# Substitutions in a minibinder against a hemerythrin domain protein

The target is a hemerythrin HHE cation binding domain-containing protein from Rhodanobacteraceae.

Target sequence: MSETIFEALRESHATQRSLVRKLQRSEPGPHRVELFTALRIELAAHEAAEERYLYVPMLMDDRGLHSSRDALADHHKMDDLIEEMQTRNHAGRSWTANLAKLSEELHDHLREEEKIFFQLAGKILTAPQKTGLAKKYRKDFAAHEKRLRAE

Starting minibinder, 93 residues: RRRRRRLRRLDDEEDREFLEYLERLLEKLKEFVASDSGGSDNVDLLFEVAERQYNRFFRDNPDNDSDDIKKLWREIVSIYRNYKAKRKARRLQ

Predicted structure:
Amino acid sequence: MSETIFEALRESHATQRSLVRKLQRSEPGPHRVELFTALRIELAAHEAAEERYLYVPMLMDDRGLHSSRDALADHHKMDDLIEEMQTRNHAGRSWTANLAKLSEELHDHLREEEKIFFQLAGKILTAPQKTGLAKKYRKDFAAHEKRLRAE
Amino acid sequence: RRRRRRLRRLDDEEDREFLEYLERLLEKLKEFVASDSGGSDNVDLLFEVAERQYNRFFRDNPDNDSDDIKKLWREIVSIYRNYKAKRKARRLQ
Repeated sequence: MSETIFEALRESHATQRSLVRKLQRSEPGPHRVELFTALRIELAAHEAAEERYLYVPMLMDDRGLHSSRDALADHHKMDDLIEEMQTRNHAGRSWTANLAKLSEELHDHLREEEKIFFQLAGKILTAPQKTGLAKKYRKDFAAHEKRLRAE
Repeated sequence: RRRRRRLRRLDDEEDREFLEYLERLLEKLKEFVASDSGGSDNVDLLFEVAERQYNRFFRDNPDNDSDDIKKLWREIVSIYRNYKAKRKARRLQ
């Protein structure tokens, strides 16, 4: 009935996939900068809220430790790539190579998370937790997104 | 406490929720430190998550001055540093 944390997270995953695909098809220029900014903000807000309202709850159960460690490591890899890609014109072979790496890492991360981690979380979290965490995730995501846009 | 219920604000609720998550991480950190059976990987994971959460909280709320959150963070850091120092000392023996 009520939205679960998994439905809320999948909405952001769909946006991330859409943005990275558009970015890969883009030409250098202002539009590419806008797409990368949108992806960076979406991913940062998603990671912050997801870590707080999915990964932290999952860390409390021994069954969740391995998947949480792997997922967090993926967030670090993507953070490092994003940081390296924050250049003035978003162009050149190095930037394009890093975009390809980011796209691969993102798609692999989202696929593994949806296939494995969400299934495990579905067994570990209670029904009230799933709907309560969704509300908290959305509030926190919106707050992060708003602050990042105002920067 | 009851006096402030009328004046409840989003910041107060967010502080309480964040304290709850840090307390849970601290409890788990102590559990892994005490057992020492999971190796440093689990202790490092919990510290990393707590650090990311702490840094983001104050980055997003730069005017927040919660003594409770900062005190809890100092306890997490102290436990982590003592654990790592103790493991380093054992390696040097």

The site is almost entirely helical. Target V56, L59, M60, L65 and L72 offer nonpolar surface, alongside acidic E51, D62 and D79 and basic R52, R69 and R147.

All structures and outcomes here come from computation, not experiment. Each step applies a substitution to the incumbent, the best design so far.

## 1. L22F

With L22F in place, predicted binding stays level. Neither leucine nor phenylalanine at this helix 1 position keeps contact with the target, which probably explains the indifference. L22 stays.

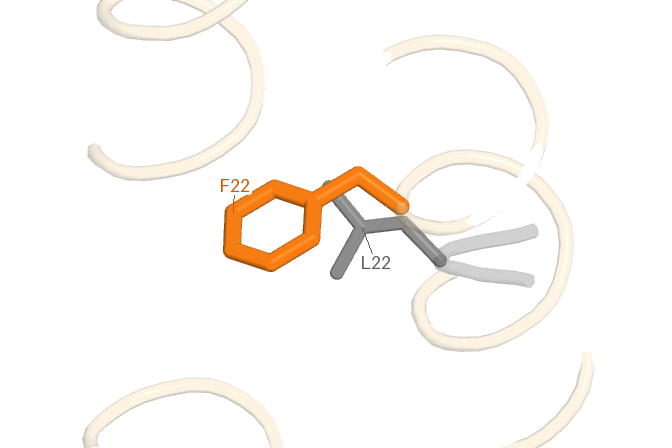
L22F, with the old side chain gray and the new one orange; target residues, blue in other close-ups, are too distant to draw. Only one of the repeated predictions is pictured each time, with dashes for its possible hydrogen bonds; only those that persist from model to model count as bonds in the text.

## 2. R52Y

If R52Y goes ahead, the incumbent is predicted to be the better binder by far. Binder R52, in helix 2, forms salt bridges with target E51 and D79, lies against L72 and H76, and hydrogen-bonds to H76. Tyrosine only grazes target E51, and binder E48 loses its packing on target L72. A rigid, neutral ring apparently cannot replace a long cation between acids. R52 stays.

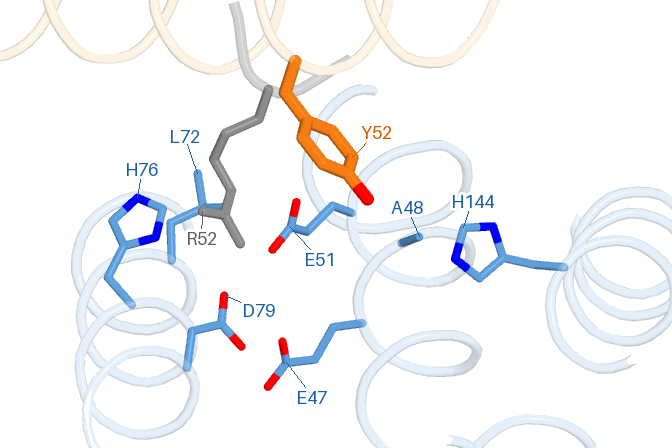
R52Y among target E51, L72, H76 and D79.

## 3. R56K

Carrying R56K, the binder forms a weaker modelled interaction than the incumbent. Both side chains reach from helix 2 to target A48, but lysine loses the salt bridge with target E51. Positive charge alone seems insufficient without arginine's reach and broad guanidinium group. R56 stays.

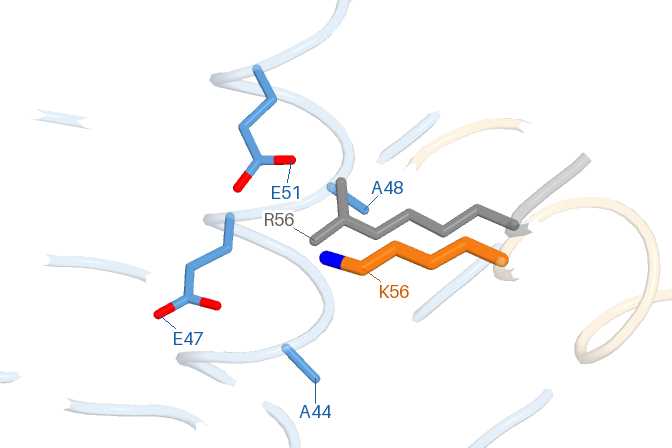
R56K beside target E47, A48 and E51.

## 4. E17D

Introducing E17D leaves predicted affinity about the same. In helix 1, glutamate only brushes target R52, whereas aspartate forms salt bridges with target R52 and K136 and a hydrogen bond to Y53. Binder Q53 also gains packing on target V56. The added contacts bring no clear benefit, perhaps because shedding water offsets the polar pairing. E17 stays.

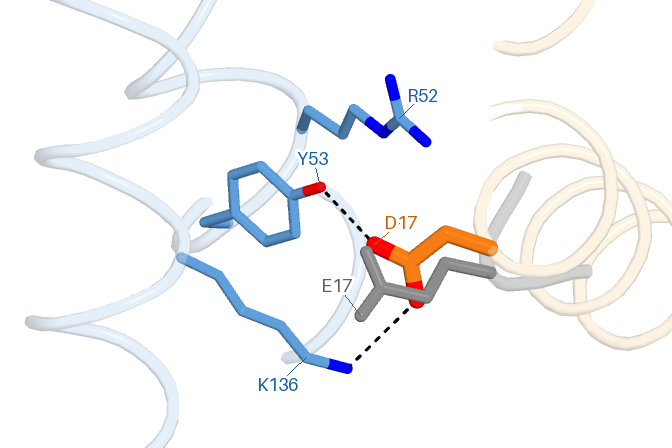
E17D near target R52, Y53 and K136.

## 5. V49A

Were the binder to take on V49A, the expected result would be weaker binding. Valine in helix 2 rests against target L59, while alanine scarcely reaches target V56, L59 and L72. The smaller side chain probably leaves this nonpolar patch underfilled. V49 stays.

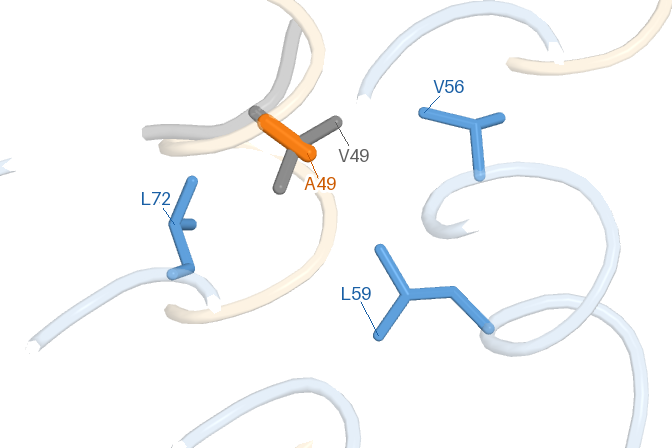
V49A facing target V56, L59 and L72.

## 6. E17W

Under evaluation is E17W, and the resulting binder is predicted to be far looser than the incumbent. Where glutamate skims target R52, tryptophan lies against target R52 and Y53 and hydrogen-bonds to Y53. Binder L25 loses contact with target V56. These contacts do not readily explain so large a drop, though added bulk or lost negative charge may contribute. E17 stays.

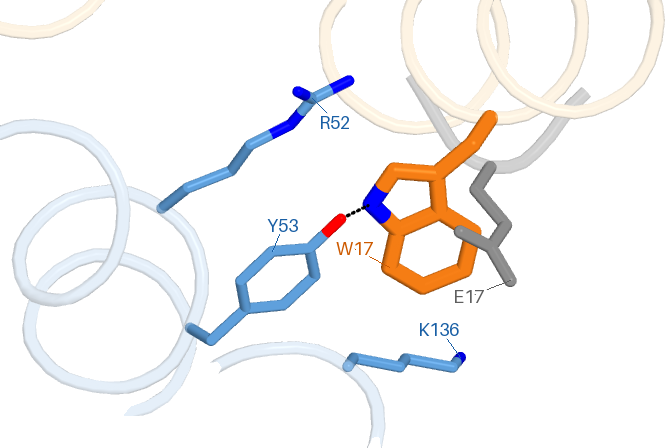
E17W near target R52, Y53 and K136.

## 7. R56M

With R56M in place, computed binding falls sharply. Methionine keeps the contact with target A48 but cannot form the salt bridge to E51. Binder Q53 gains a hydrogen bond to target R52, and binder L25 leaves target V56. Together with the lysine result, this suggests that the ion pair matters and that removing the charge costs still more. R56 stays.

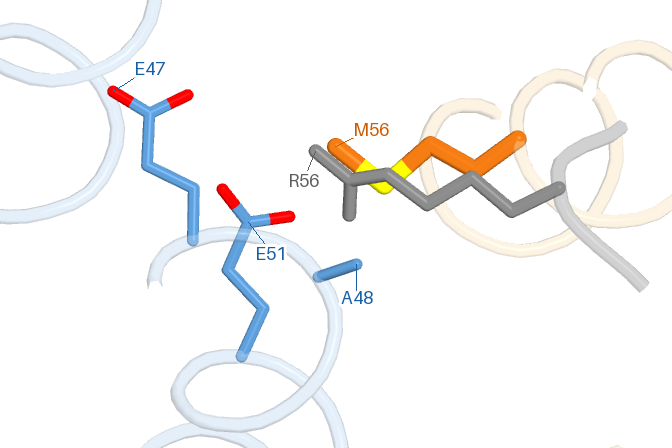
R56M beside target E47, A48 and E51.

## 8. G39K

If G39K goes ahead, the incumbent is predicted to be far outperformed. The loop glycine has no lasting target contact, while lysine forms a salt bridge with target D62. Binder D11 now pairs with target R147, binder F32 meets target M60, and binder D41 gains a backbone hydrogen bond with target R69. Binder Y21, V49 and D60 lose contacts with target V56, L59 and H144, respectively.

The gain may reflect both the new charge pair and this wider rearrangement. G39K is carried forward.

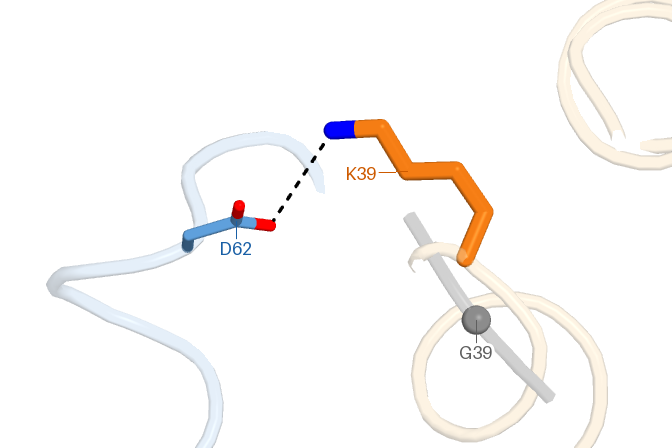
G39K and target D62, with the old binder laid onto the new pose.

## 9. Q53R

Carrying Q53R, the binder forms a far weaker predicted interaction than the new incumbent. Glutamine in helix 2 hydrogen-bonds to the backbone of target A48 and to target R52, against which it also rests. The arginine variant yields no reliable pose, so its contacts are unknown. Crowding and repulsion by target R52 are plausible causes. Q53 stays.

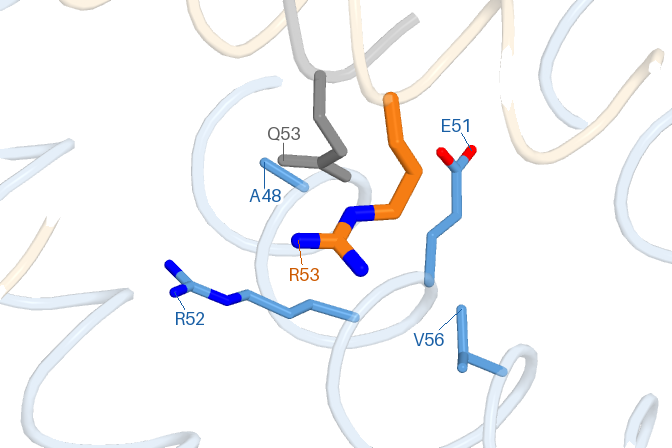
Q53R with target A48, E51, R52 and V56.

## 10. F32Q

Introducing F32Q greatly lowers predicted affinity. Phenylalanine in helix 1 sits against target M60, whereas glutamine makes only glancing contact with target D62 and L65. Binder D11, E17 and K39 lose their salt bridges to target R147, K139 and D62, while the contacts lost in step 8 return. The nonpolar ring may therefore hold the arrangement that G39K introduces. F32 stays.

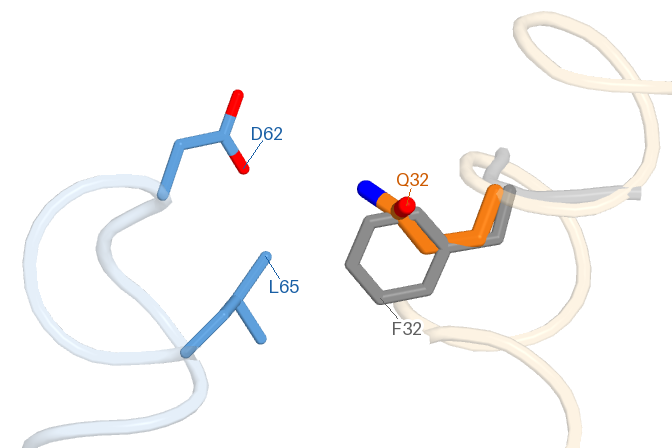
F32Q near target D62 and L65, with the old binder laid onto the new pose.

## 11. E14V

Were the binder to take on E14V, essentially no change in binding would be expected. Glutamate in helix 1 forms a salt bridge with target R147, which valine hardly reaches. The binder's D11 and D41 bonds gained in step 8 also go, while binder N42 gains a hydrogen bond to target D62. Pairing with target R147 appears dispensable, or is compensated. E14 stays.

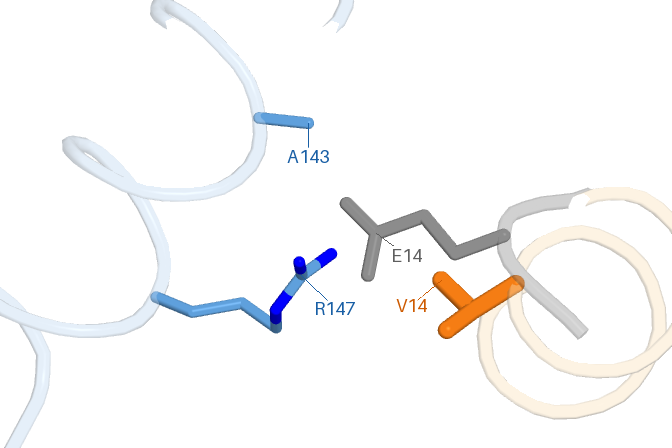
E14V beside target A143 and R147.

## 12. E48T

The substitution evaluated is E48T, and it gives a looser modelled binder than the incumbent. Threonine in helix 2 keeps glutamate's packing on target L72 but loses the hydrogen bond to H76, probably for lack of reach. Binder D11 and E14 lose salt bridges to target R147, as does binder E17 to target K139. New contacts from binder Y21, K28 and F32 to target V56, M60 and L65 apparently do not compensate. E48 stays.

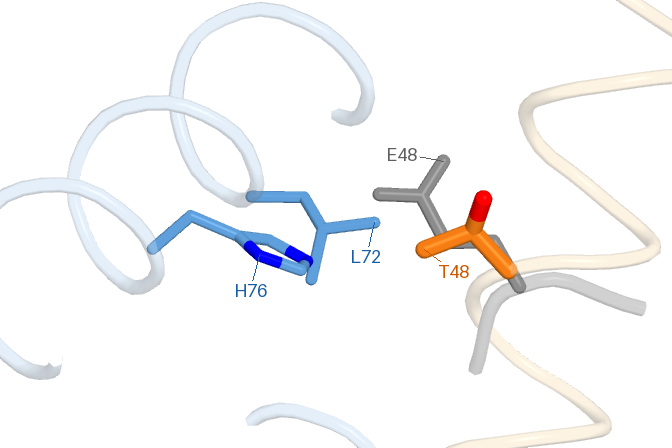
E48T facing target L72 and H76.

## 13. Y21W

With Y21W in place, predicted binding rises. Tyrosine in helix 1 hydrogen-bonds to the backbone of target R52 and lies against target R52 and Y53. Tryptophan preserves all of this and also reaches target V56. The larger ring plausibly covers more nonpolar surface, outweighing the contacts that binder L25, D41 and L45 lose with target V56, R69 and S68. Y21W joins G39K in the incumbent.

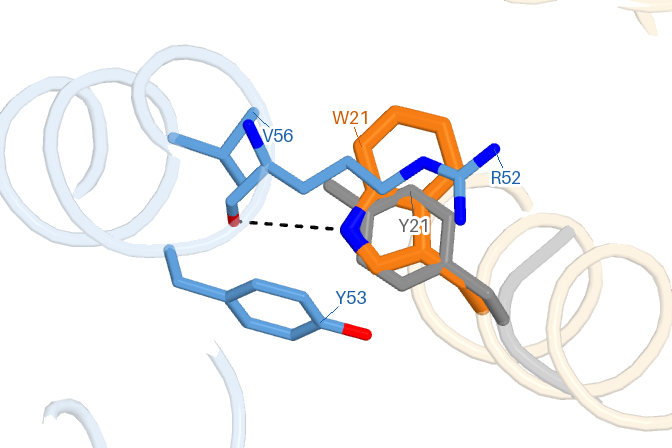
Y21W with target R52, Y53 and V56.

## 14. D67A

If D67A goes ahead, the incumbent is expected to be matched as a binder. Neither aspartate nor alanine at this helix 3 position engages the target steadily, so the charge seems to matter little to the interface. D67 stays.

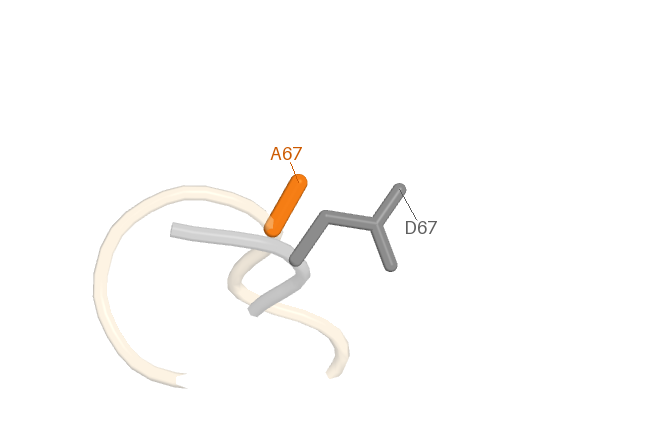
D67A, with no target residue near enough to draw.

## 15. Q53R

Carrying Q53R, now on the G39K/Y21W background, the binder forms a far weaker computed interaction than the incumbent. Glutamine here hydrogen-bonds to target E51 as well as target R52 and the A48 backbone. Again the arginine variant cannot be placed with confidence, so a poor fit of size or charge remains an inference. Q53 stays.

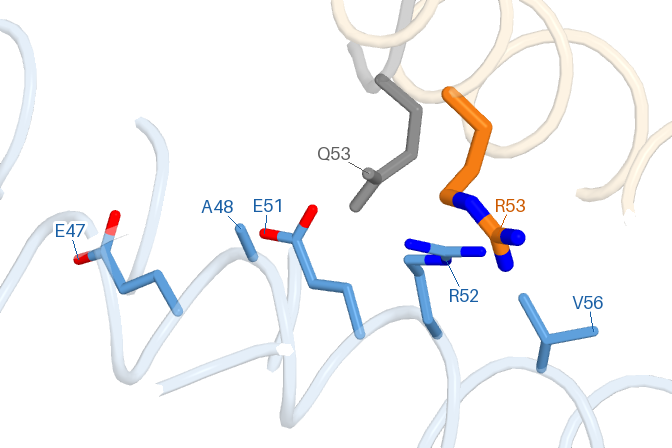
Q53R with target E47, A48, E51, R52 and V56.

## 16. Q53S

Introducing Q53S roughly preserves predicted affinity. Of glutamine's contacts, serine retains only the hydrogen bond to target R52. Binder R56 gains a salt bridge with target E47, and binder D41 replaces N42 against target L65. Glutamine's full network thus seems unnecessary, which suggests that arginine's penalty comes from its own bulk or charge. Q53 stays.

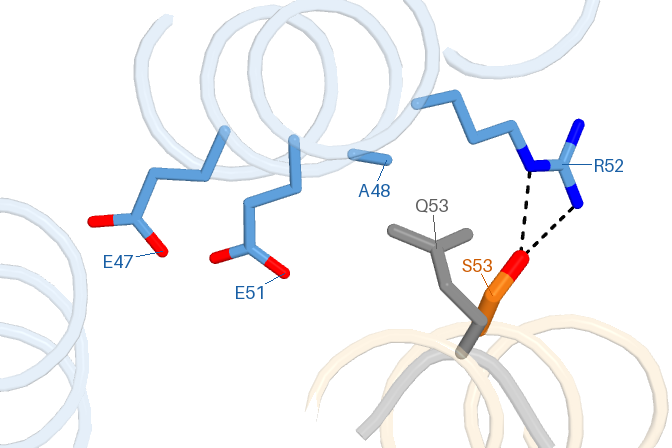
Q53S with target E47, A48, E51 and R52.

## The resulting design

The best design overall is G39K/Y21W. It has a confidently modelled interface and is predicted to bind far better than the starting design.

Final sequence: RRRRRRLRRLDDEEDREFLEWLERLLEKLKEFVASDSGKSDNVDLLFEVAERQYNRFFRDNPDNDSDDIKKLWREIVSIYRNYKAKRKARRLQ

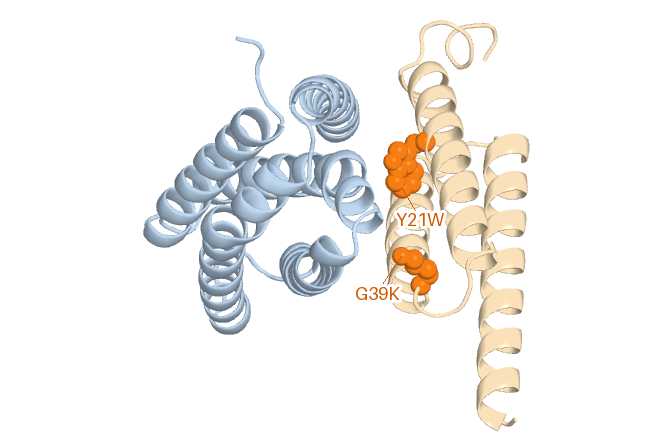
The final complex, target pale blue and binder pale orange, with the G39K/Y21W side chains as orange spheres.

## What this target wants

The predictions favor nonpolar packing supported by well-placed charges. On the binder, that means tryptophan at 21 against target R52, Y53 and V56, phenylalanine at 32 against target M60, and valine over alanine at 49, near target V56 and L72.

They also favor cations facing the target's acids: binder K39 for target D62, binder R52 for target E51 and D79, and binder R56 for target E51. Binder position 48 prefers glutamate, which reaches target H76, and position 53 accepts neutral, polar glutamine or serine.

The predictions argue against arginine at binder position 53, tryptophan at 17, glutamine at 32, shorter side chains at 48 and 49, and giving up arginine at 52 or 56, even for lysine in the latter case. The substitutions tried at 14, 22 and 67 make little difference, and position 17 shows that added contacts alone need not improve predicted binding.